Interviewer: The target is the methyl-accepting transducer domain-containing protein from the Solemya pervernicosa gill symbiont.

Target sequence: MTHVVAESKEGANQQQMKIEQVATAMNEMAATVDEVARSASVAADTASEADNSASGGRKVVAETISEINSLADEVSRASGIINKLEAESQEIGTVADRHG

Starting minibinder: SDDDDDDDDDDDRRRRRRLRKKLRKIRKLFEKHRKLAEEFYKAAAELLKGGPGYDPEQLKKLKKLRSKVKKIGEKIFEVADS

This is the structural model for those sequences.
Amino acid sequence: MTHVVAESKEGANQQQMKIEQVATAMNEMAATVDEVARSASVAADTASEADNSASGGRKVVAETISEINSLADEVSRASGIINKLEAESQEIGTVADRHG
Amino acid sequence: SDDDDDDDDDDDRRRRRRLRKKLRKIRKLFEKHRKLAEEFYKAAAELLKGGPGYDPEQLKKLKKLRSKVKKIGEKIFEVADS
């Protein structure tokens, strides 16, 4: 009985650490995608300013910028979901500690 | 004090296991989402290099990539809600 309880706590701690590692990796991936998105957005702004005479090209640039921003929002939402699930995992761990 | 109080521990263990499974699934989907998002941003940069004379083939590629990314994003949200 004692070893089962010790294994359960150690297993819960290991799972919590793995969840935090996943959340950290996902936040780093989101930051990397955000930096790439910022660079693409700067390039899009530059191209749009240079395009004075081709209305079709301006529309494509504007739509590309809109899709860049929409994708950045998706990444942010996904990162937020990971953060929420990580917080739920900590809540479960906090309850176990209060009984320990 | 014995093992019937394992119901609280068992509920926490089941919930944590379900949560870990969900996070693992989302991690895999997020990695795929990130990889396709990077491809999208690279393709977007290439299209923007052409300025007003955009390449219609590159635009087609961008739309396909965006659709793939959107599908995976929707899967992430569905798994999170399940």

All structures and effects on binding here are computed, not measured.

Suppose the binder has phenylalanine in place of Leu62, which grazes target Thr64, and histidine in place of Phe77, which rests against target Arg77, Ala78 and Ile81. Is it a poorer binder?

Designer: Yes, it is predicted to be poorer, so the start remains the working design. No reliable bound structure emerges to show why.

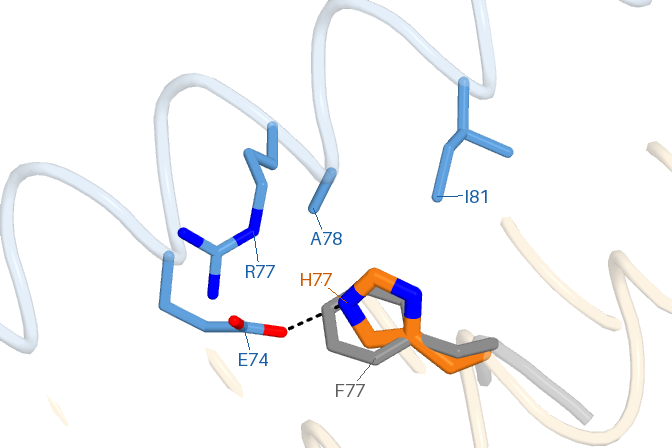
Histidine in place of binder Phe77, with the old side chain gray, the new orange, and target Glu74, Arg77, Ala78 and Ile81 blue. In every panel, a dashed line is a polar contact in that particular model; the text goes by what most predictions agree on, which may be fewer bonds.

Interviewer: I'm considering glutamate in place of Asp5, which has no lasting contact, and leucine in place of Asp12, which meets target Ile92. Better or worse?

Designer: Predicted binding improves, and this becomes the working design. Glu5 stays free, Leu12 brushes target Ile92 and Val95, and binder Arg27 gains a salt bridge to target Glu86. Leucine probably suits that hydrophobic patch better than a charge does.

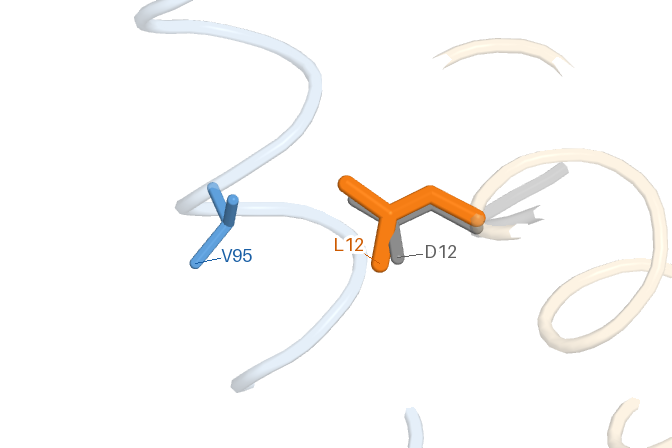
Leucine in place of binder Asp12, near target Val95.

Interviewer: Take glycine in place of Phe30, valine in place of Gly51, methionine in place of Arg66 and isoleucine in place of Phe77. Phe30 meets target Ala78 and Ile82; Gly51 grazes target Val61; Arg66 forms salt bridges with target Glu67 and Glu74; Phe77 covers target Arg77 and Ile81. What happens to affinity?

Designer: Predicted affinity drops sharply, with no dependable placement. Losing two aromatic rings and a paired charge could all contribute.

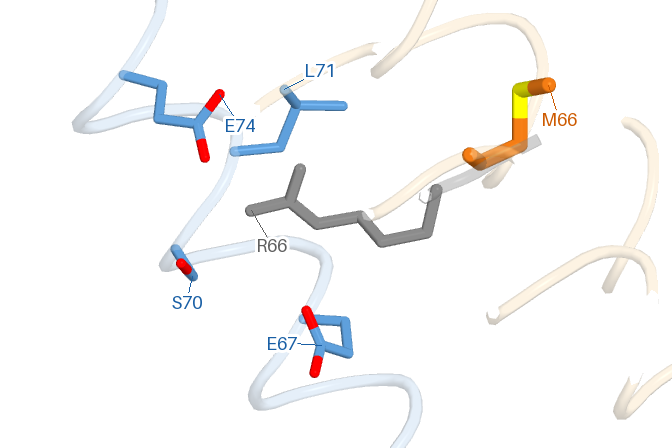
Methionine in place of binder Arg66, with target Glu67, Ser70, Leu71 and Glu74.

Interviewer: Binder Leu62 lies against target Thr64, and Phe77 against target Arg77 and Ile81. How does arginine in place of Leu62, with tryptophan in place of Phe77, compare?

Designer: It falls short in the prediction. Arg62 hydrogen-bonds to Thr64 and Trp77 keeps both contacts, but binder His33 loses its hydrogen bond to target Glu74, which may matter.

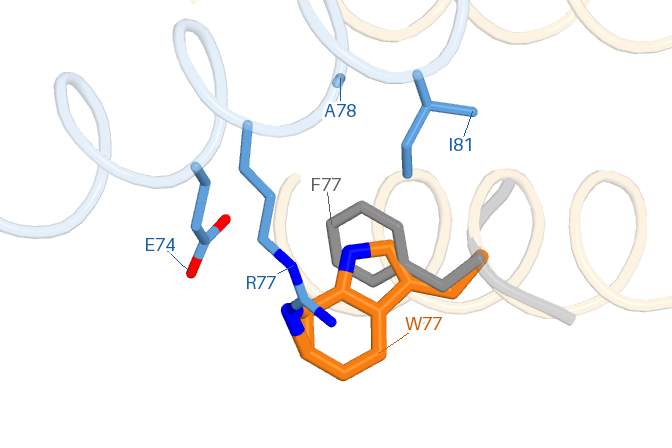
Tryptophan in place of binder Phe77, beside target Arg77 and Ile81.

Interviewer: Suppose we put leucine in place of Asp4, methionine in place of Asp7, histidine in place of Leu59 and alanine in place of Glu78. Only Leu59 has a consistent partner, target Val60. Does binding suffer?

Designer: No, it is expected to improve, and all four carry forward. Leu4 settles against target Glu91, Ile92 and Val95, Met7 brushes target His99, His59 keeps Val60, and Ala78 stays free. Binder Glu5 also pairs with target Arg98. The newly engaged N-terminus plausibly helps, though no mutation is isolated.

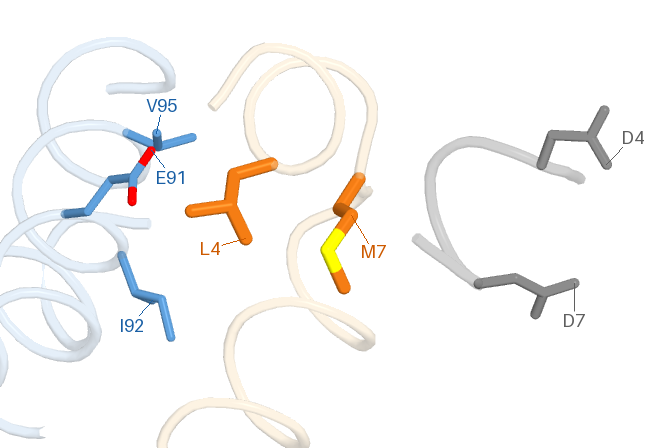
Leucine and methionine in place of binder Asp4 and Asp7, with target Glu91, Ile92 and Val95.

Interviewer: Binder Ala37 and Arg66 both touch target Leu71, and the arginine also bonds to target Glu67, Ser70 and Glu74. Is leucine in place of Ala37, with lysine in place of Arg66, better or worse?

Designer: Far worse, by prediction, with no convincing complex. Leucine may crowd a tight spot, and lysine offers fewer hydrogen bonds than arginine.

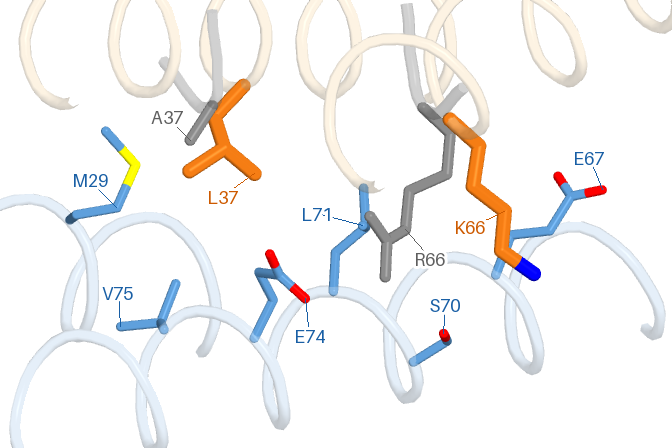
Lysine and leucine in place of binder Arg66 and Ala37, around target Glu67, Leu71 and Glu74.

Interviewer: What does lysine in place of that same Arg66 do alongside isoleucine in place of Arg34, which skims target Ala25, Glu28 and Met29?

Designer: It lowers computed affinity. Ile34 meets target Val22 and Val75, while Lys66 merely leans on target Glu67, without the salt bridges or hydrogen bond. Positive charge alone seems insufficient here.

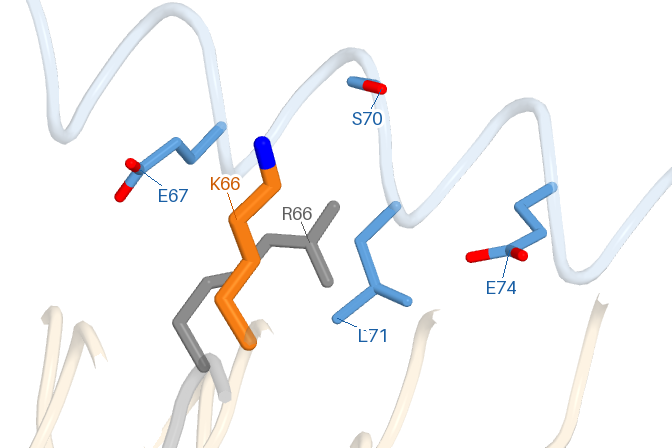
Lysine in place of binder Arg66, with target Glu67, Ser70 and Glu74.

Interviewer: Binder Glu5 contacts target Val95, Arg98 and His99, and Tyr54 covers target Gly57 and Val60. How does aspartate in place of Glu5, with proline in place of Tyr54, compare?

Designer: Its predicted affinity closely matches the working design, which stays. Asp5 keeps only the Arg98 salt bridge, and Pro54 keeps both contacts, which apparently suffices.

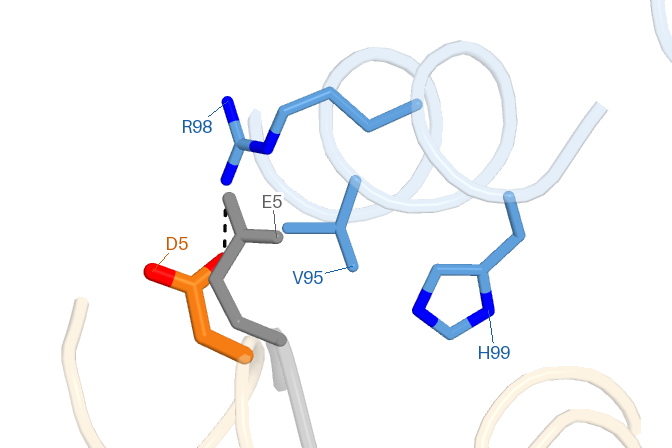
Aspartate in place of binder Glu5, with target Val95, Arg98 and His99.

Interviewer: Suppose we have tryptophan in place of both Arg16 and Phe77, and aspartate in place of both Pro52 and Glu57. Arg16 touches target Ile92, Pro52 target Ala47, and Phe77 the target helix from Glu74 to Ile81; Glu57 is free. A poorer binder?

Designer: Yes, much poorer as modelled. Trp16 adds target Gly11, Ala12 and Gln15, and Trp77 keeps its partners, but neither aspartate engages, and binder Glu5 loses target Val95 and His99. Those losses may outweigh the gains.

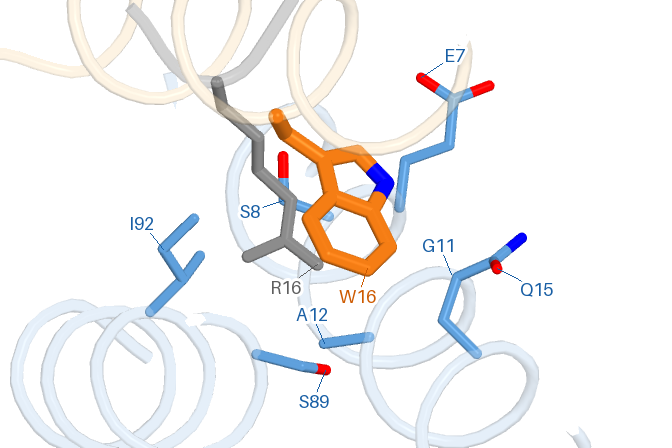
Tryptophan in place of binder Arg16, with target Gly11, Ala12, Gln15 and Ile92.

Interviewer: I'm weighing isoleucine in place of Leu12, glycine in place of Arg34, arginine in place of His59 and tryptophan in place of Phe77. On the target, the first touches Val95 and His99, the second skims Met29, the third meets Val60, and the last spans Glu74 to Ile81. Better or worse?

Designer: Predicted binding drops steeply. Yet Ile12 and Trp77 keep their partners, and Arg59 pairs with target Glu63. Gly34 may loosen its helix, and binder Glu38 now approaches target Glu35, a possible repulsion.

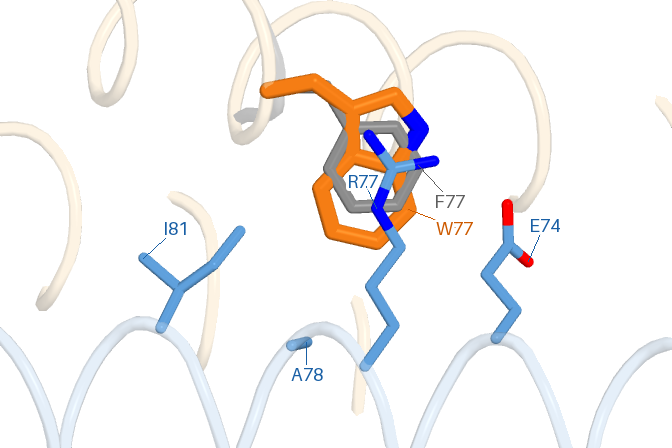
Tryptophan in place of binder Phe77, with target Glu74, Arg77, Ala78 and Ile81.

Interviewer: Binder Asp9 grazes target His99, and Val69 rests on target Leu71. What do leucine in place of Asp9 and alanine in place of Val69 do to affinity?

Designer: They raise it in the prediction, and both join the working design. Leu9 lies against target Ala96 and His99, binder Leu12 gains target Ile92 and Ala96, and Ala69 only brushes target Leu71 and Glu74. A longer hydrophobic face is a plausible reason.

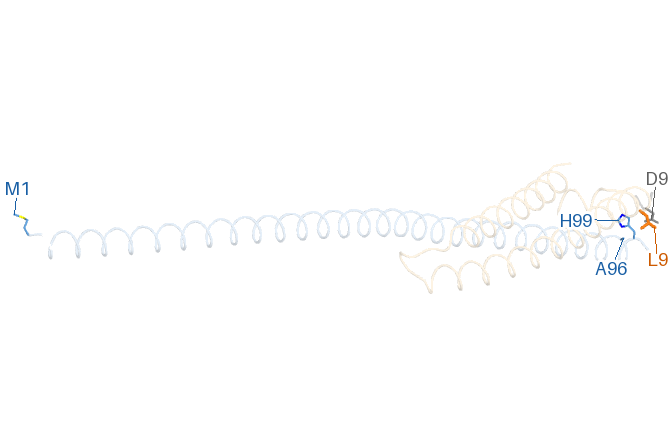
Leucine in place of binder Asp9, beside target Ala96 and His99.

Interviewer: Binder Arg16 now touches target Ile92 and Gly93, while Arg34 has no regular partner. How does tryptophan in place of Arg16, with leucine in place of Arg34, compare?

Designer: Computed affinity is about level, so neither is kept. Trp16 retains Ile92 and hydrogen-bonds to target Ser89, and Leu34 grazes target Val75. Binder Leu12 loses Ile92, perhaps offsetting that.

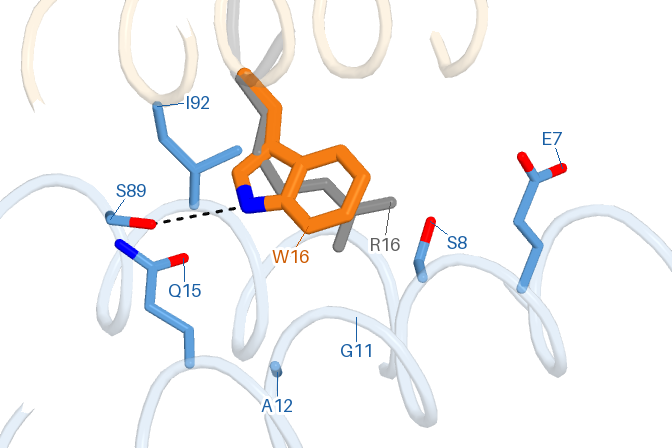
Tryptophan in place of binder Arg16, with target Gln15, Ser89 and Ile92.

Interviewer: Suppose there is tyrosine in place of Arg15, which leans on target Ile92, and histidine in place of Lys70, which skims target Glu74. Is binding poorer?

Designer: No, it is predicted to be about as good, and the working design stands. Tyr15 keeps Ile92 and His70 hydrogen-bonds to Glu74, while binder His59 loses its bond to target Glu63, possibly an even trade.

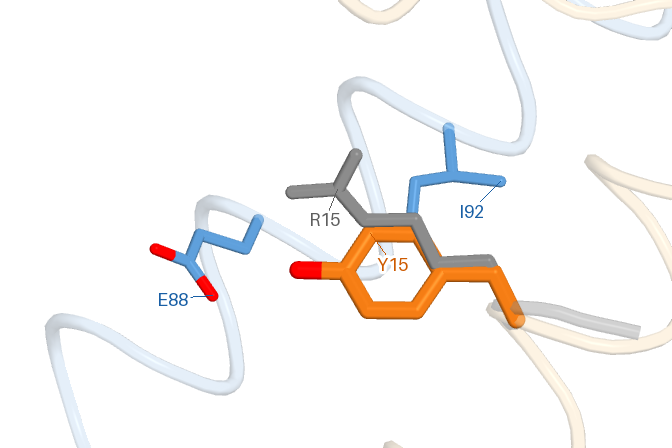
Tyrosine in place of binder Arg15, near target Glu88 and Ile92.

Interviewer: Consider tyrosine in place of Asp8, isoleucine in place of Leu12, histidine in place of Phe30 and tryptophan in place of Phe77. Asp8 grazes target His99; Leu12 spans target Ile92 to His99; Phe30 covers target Ala78, Ser79 and Ile82; Phe77 spans target Glu74 to Ile81. Better or worse?

Designer: Much worse, the prediction says. Tyr8 meets His99 and His30 hydrogen-bonds to Ser79, but Ile12 makes only glancing contacts and Trp77 loses Glu74 and Ala78. Looser hydrophobic packing may be responsible.

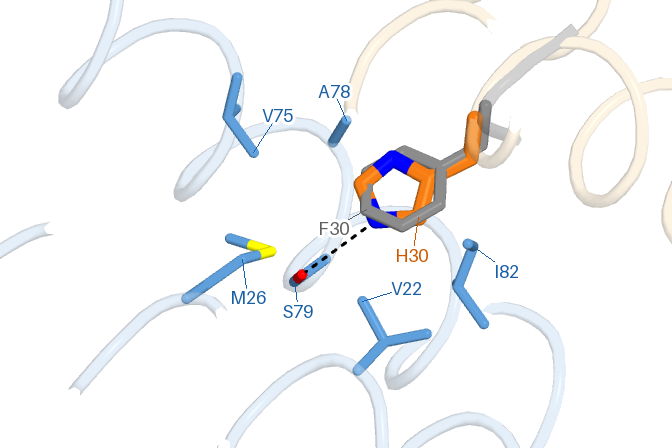
Histidine in place of binder Phe30, with target Ala78, Ser79 and Ile82.

Interviewer: Take tyrosine in place of Ser1, methionine in place of Leu9, valine in place of Arg16 and arginine in place of Ala69. Ser1 skims target Glu91; Leu9 covers target Ala96 and His99; Arg16 meets target Ile92 and Gly93; Ala69 brushes target Leu71 and Glu74. What happens to affinity?

Designer: Predicted affinity falls a long way. The placement is too uncertain to identify a cause.

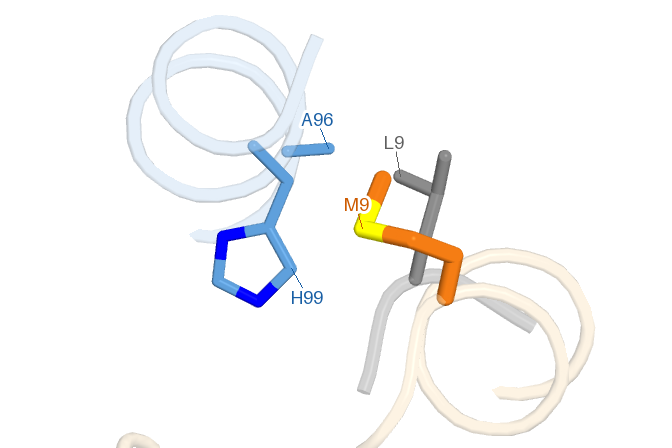
Methionine in place of binder Leu9, beside target Ala96 and His99.

Interviewer: How does a mutant compare with aspartate in place of Leu9, alanine in place of Leu12, valine in place of Tyr41 and lysine in place of His59? The leucines share target Ala96 and His99, Tyr41 hydrogen-bonds to the target backbone at Ile68 and Ala72, and His59 contacts target Val60 and Glu63.

Designer: It falls short in modelled affinity. Asp9 keeps only His99, Ala12 makes faint contacts, and Val41 meets target Thr32 without the backbone bonds. These losses probably outweigh Lys59's salt bridge to Glu63.

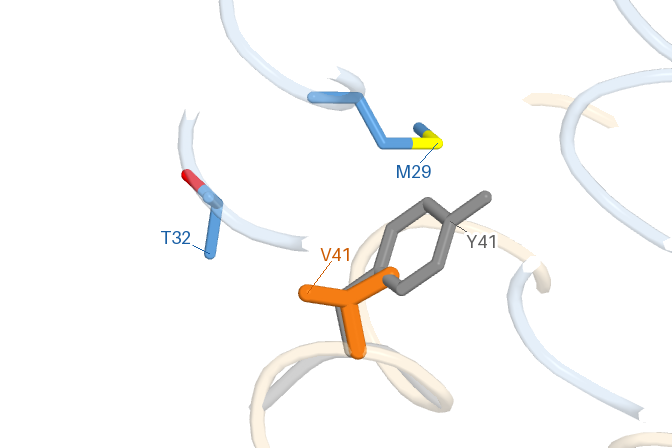
Valine in place of binder Tyr41, near target Met29 and Thr32.

Interviewer: Suppose we put aspartate in place of both Leu4 and Glu5, arginine in place of Lys70 and isoleucine in place of Gly73. Leu4 meets target Glu91 and Ile92, Glu5 target Val95 and Arg98, and the others graze target Glu74. A poorer binder?

Designer: Yes, by prediction. Arg70 still grazes Glu74 and Ile73 presses against it, but both aspartates disengage. Since Asp5 is tolerated alongside Pro54, losing Leu4 is a likelier cause, though not an isolated one.

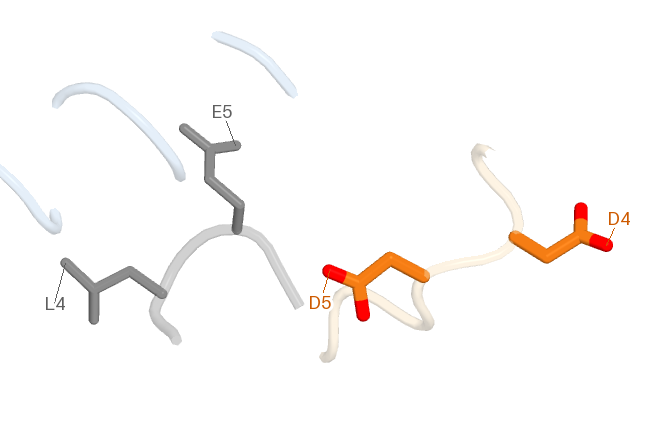
Aspartate in place of both binder Leu4 and Glu5.

Interviewer: I'm considering methionine in place of Lys22, threonine in place of Ala44, leucine in place of Tyr54 and asparagine in place of Leu62. Their target partners are, respectively, Leu85, Ile68, Gly57 with Val60, and, faintly, Thr64. Better or worse?

Designer: Predicted binding is far worse, with no trustworthy structure. Threonine might crowd Ile68, but that is conjecture.

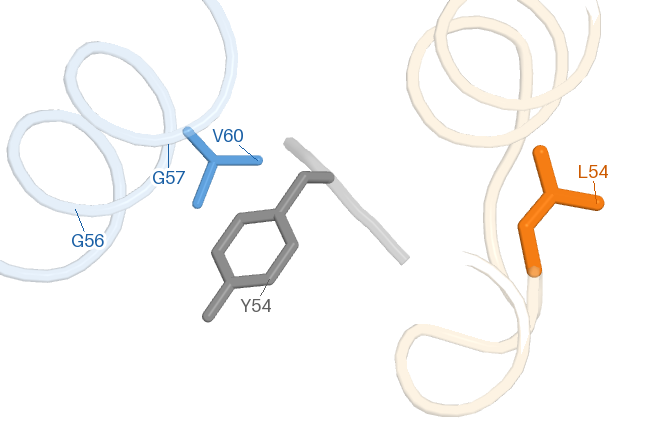
Leucine in place of binder Tyr54, with target Gly56, Gly57 and Val60.

Interviewer: Which design comes out best?

Designer: The working design carrying Leu4, Glu5, Met7, Leu9, Leu12, His59, Ala69 and Ala78. It is predicted to bind far better than the start, with a confidently modelled interface.

Its sequence: SDDLEDMDLDDLRRRRRRLRKKLRKIRKLFEKHRKLAEEFYKAAAELLKGGPGYDPEQHKKLKKLRSKAKKIGEKIFAVADS

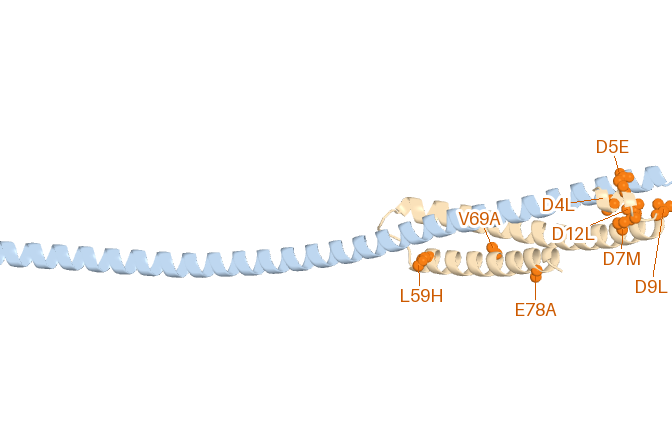
The final complex, with the target pale blue, the binder pale orange, and side chains that differ from the start as orange spheres.

Interviewer: What does this target want from a binder?

Designer: The predictions favor hydrophobic coverage of target Ile92, Val95, Ala96 and His99, with leucine rather than aspartate at binder positions 4, 9 and 12, and an acidic residue at 5 facing target Arg98.

Further along, they favor keeping binder Leu23 and Phe30 against target Ile82, Phe77 against target Ile81, and Tyr41 bonded to the target backbone. Arginine at binder position 66 links target Glu67, Ser70 and Glu74, while small alanines at binder positions 37 and 44 fit against target Leu71 and Ile68.

They disfavor mutants that return aspartate to binder position 4 or 9, enlarge those alanines, or replace Phe30, Tyr41, Arg66 or Phe77, even with lysine at 66 or tryptophan at 77. Because every mutant combines mutations, each single-position preference remains an inference.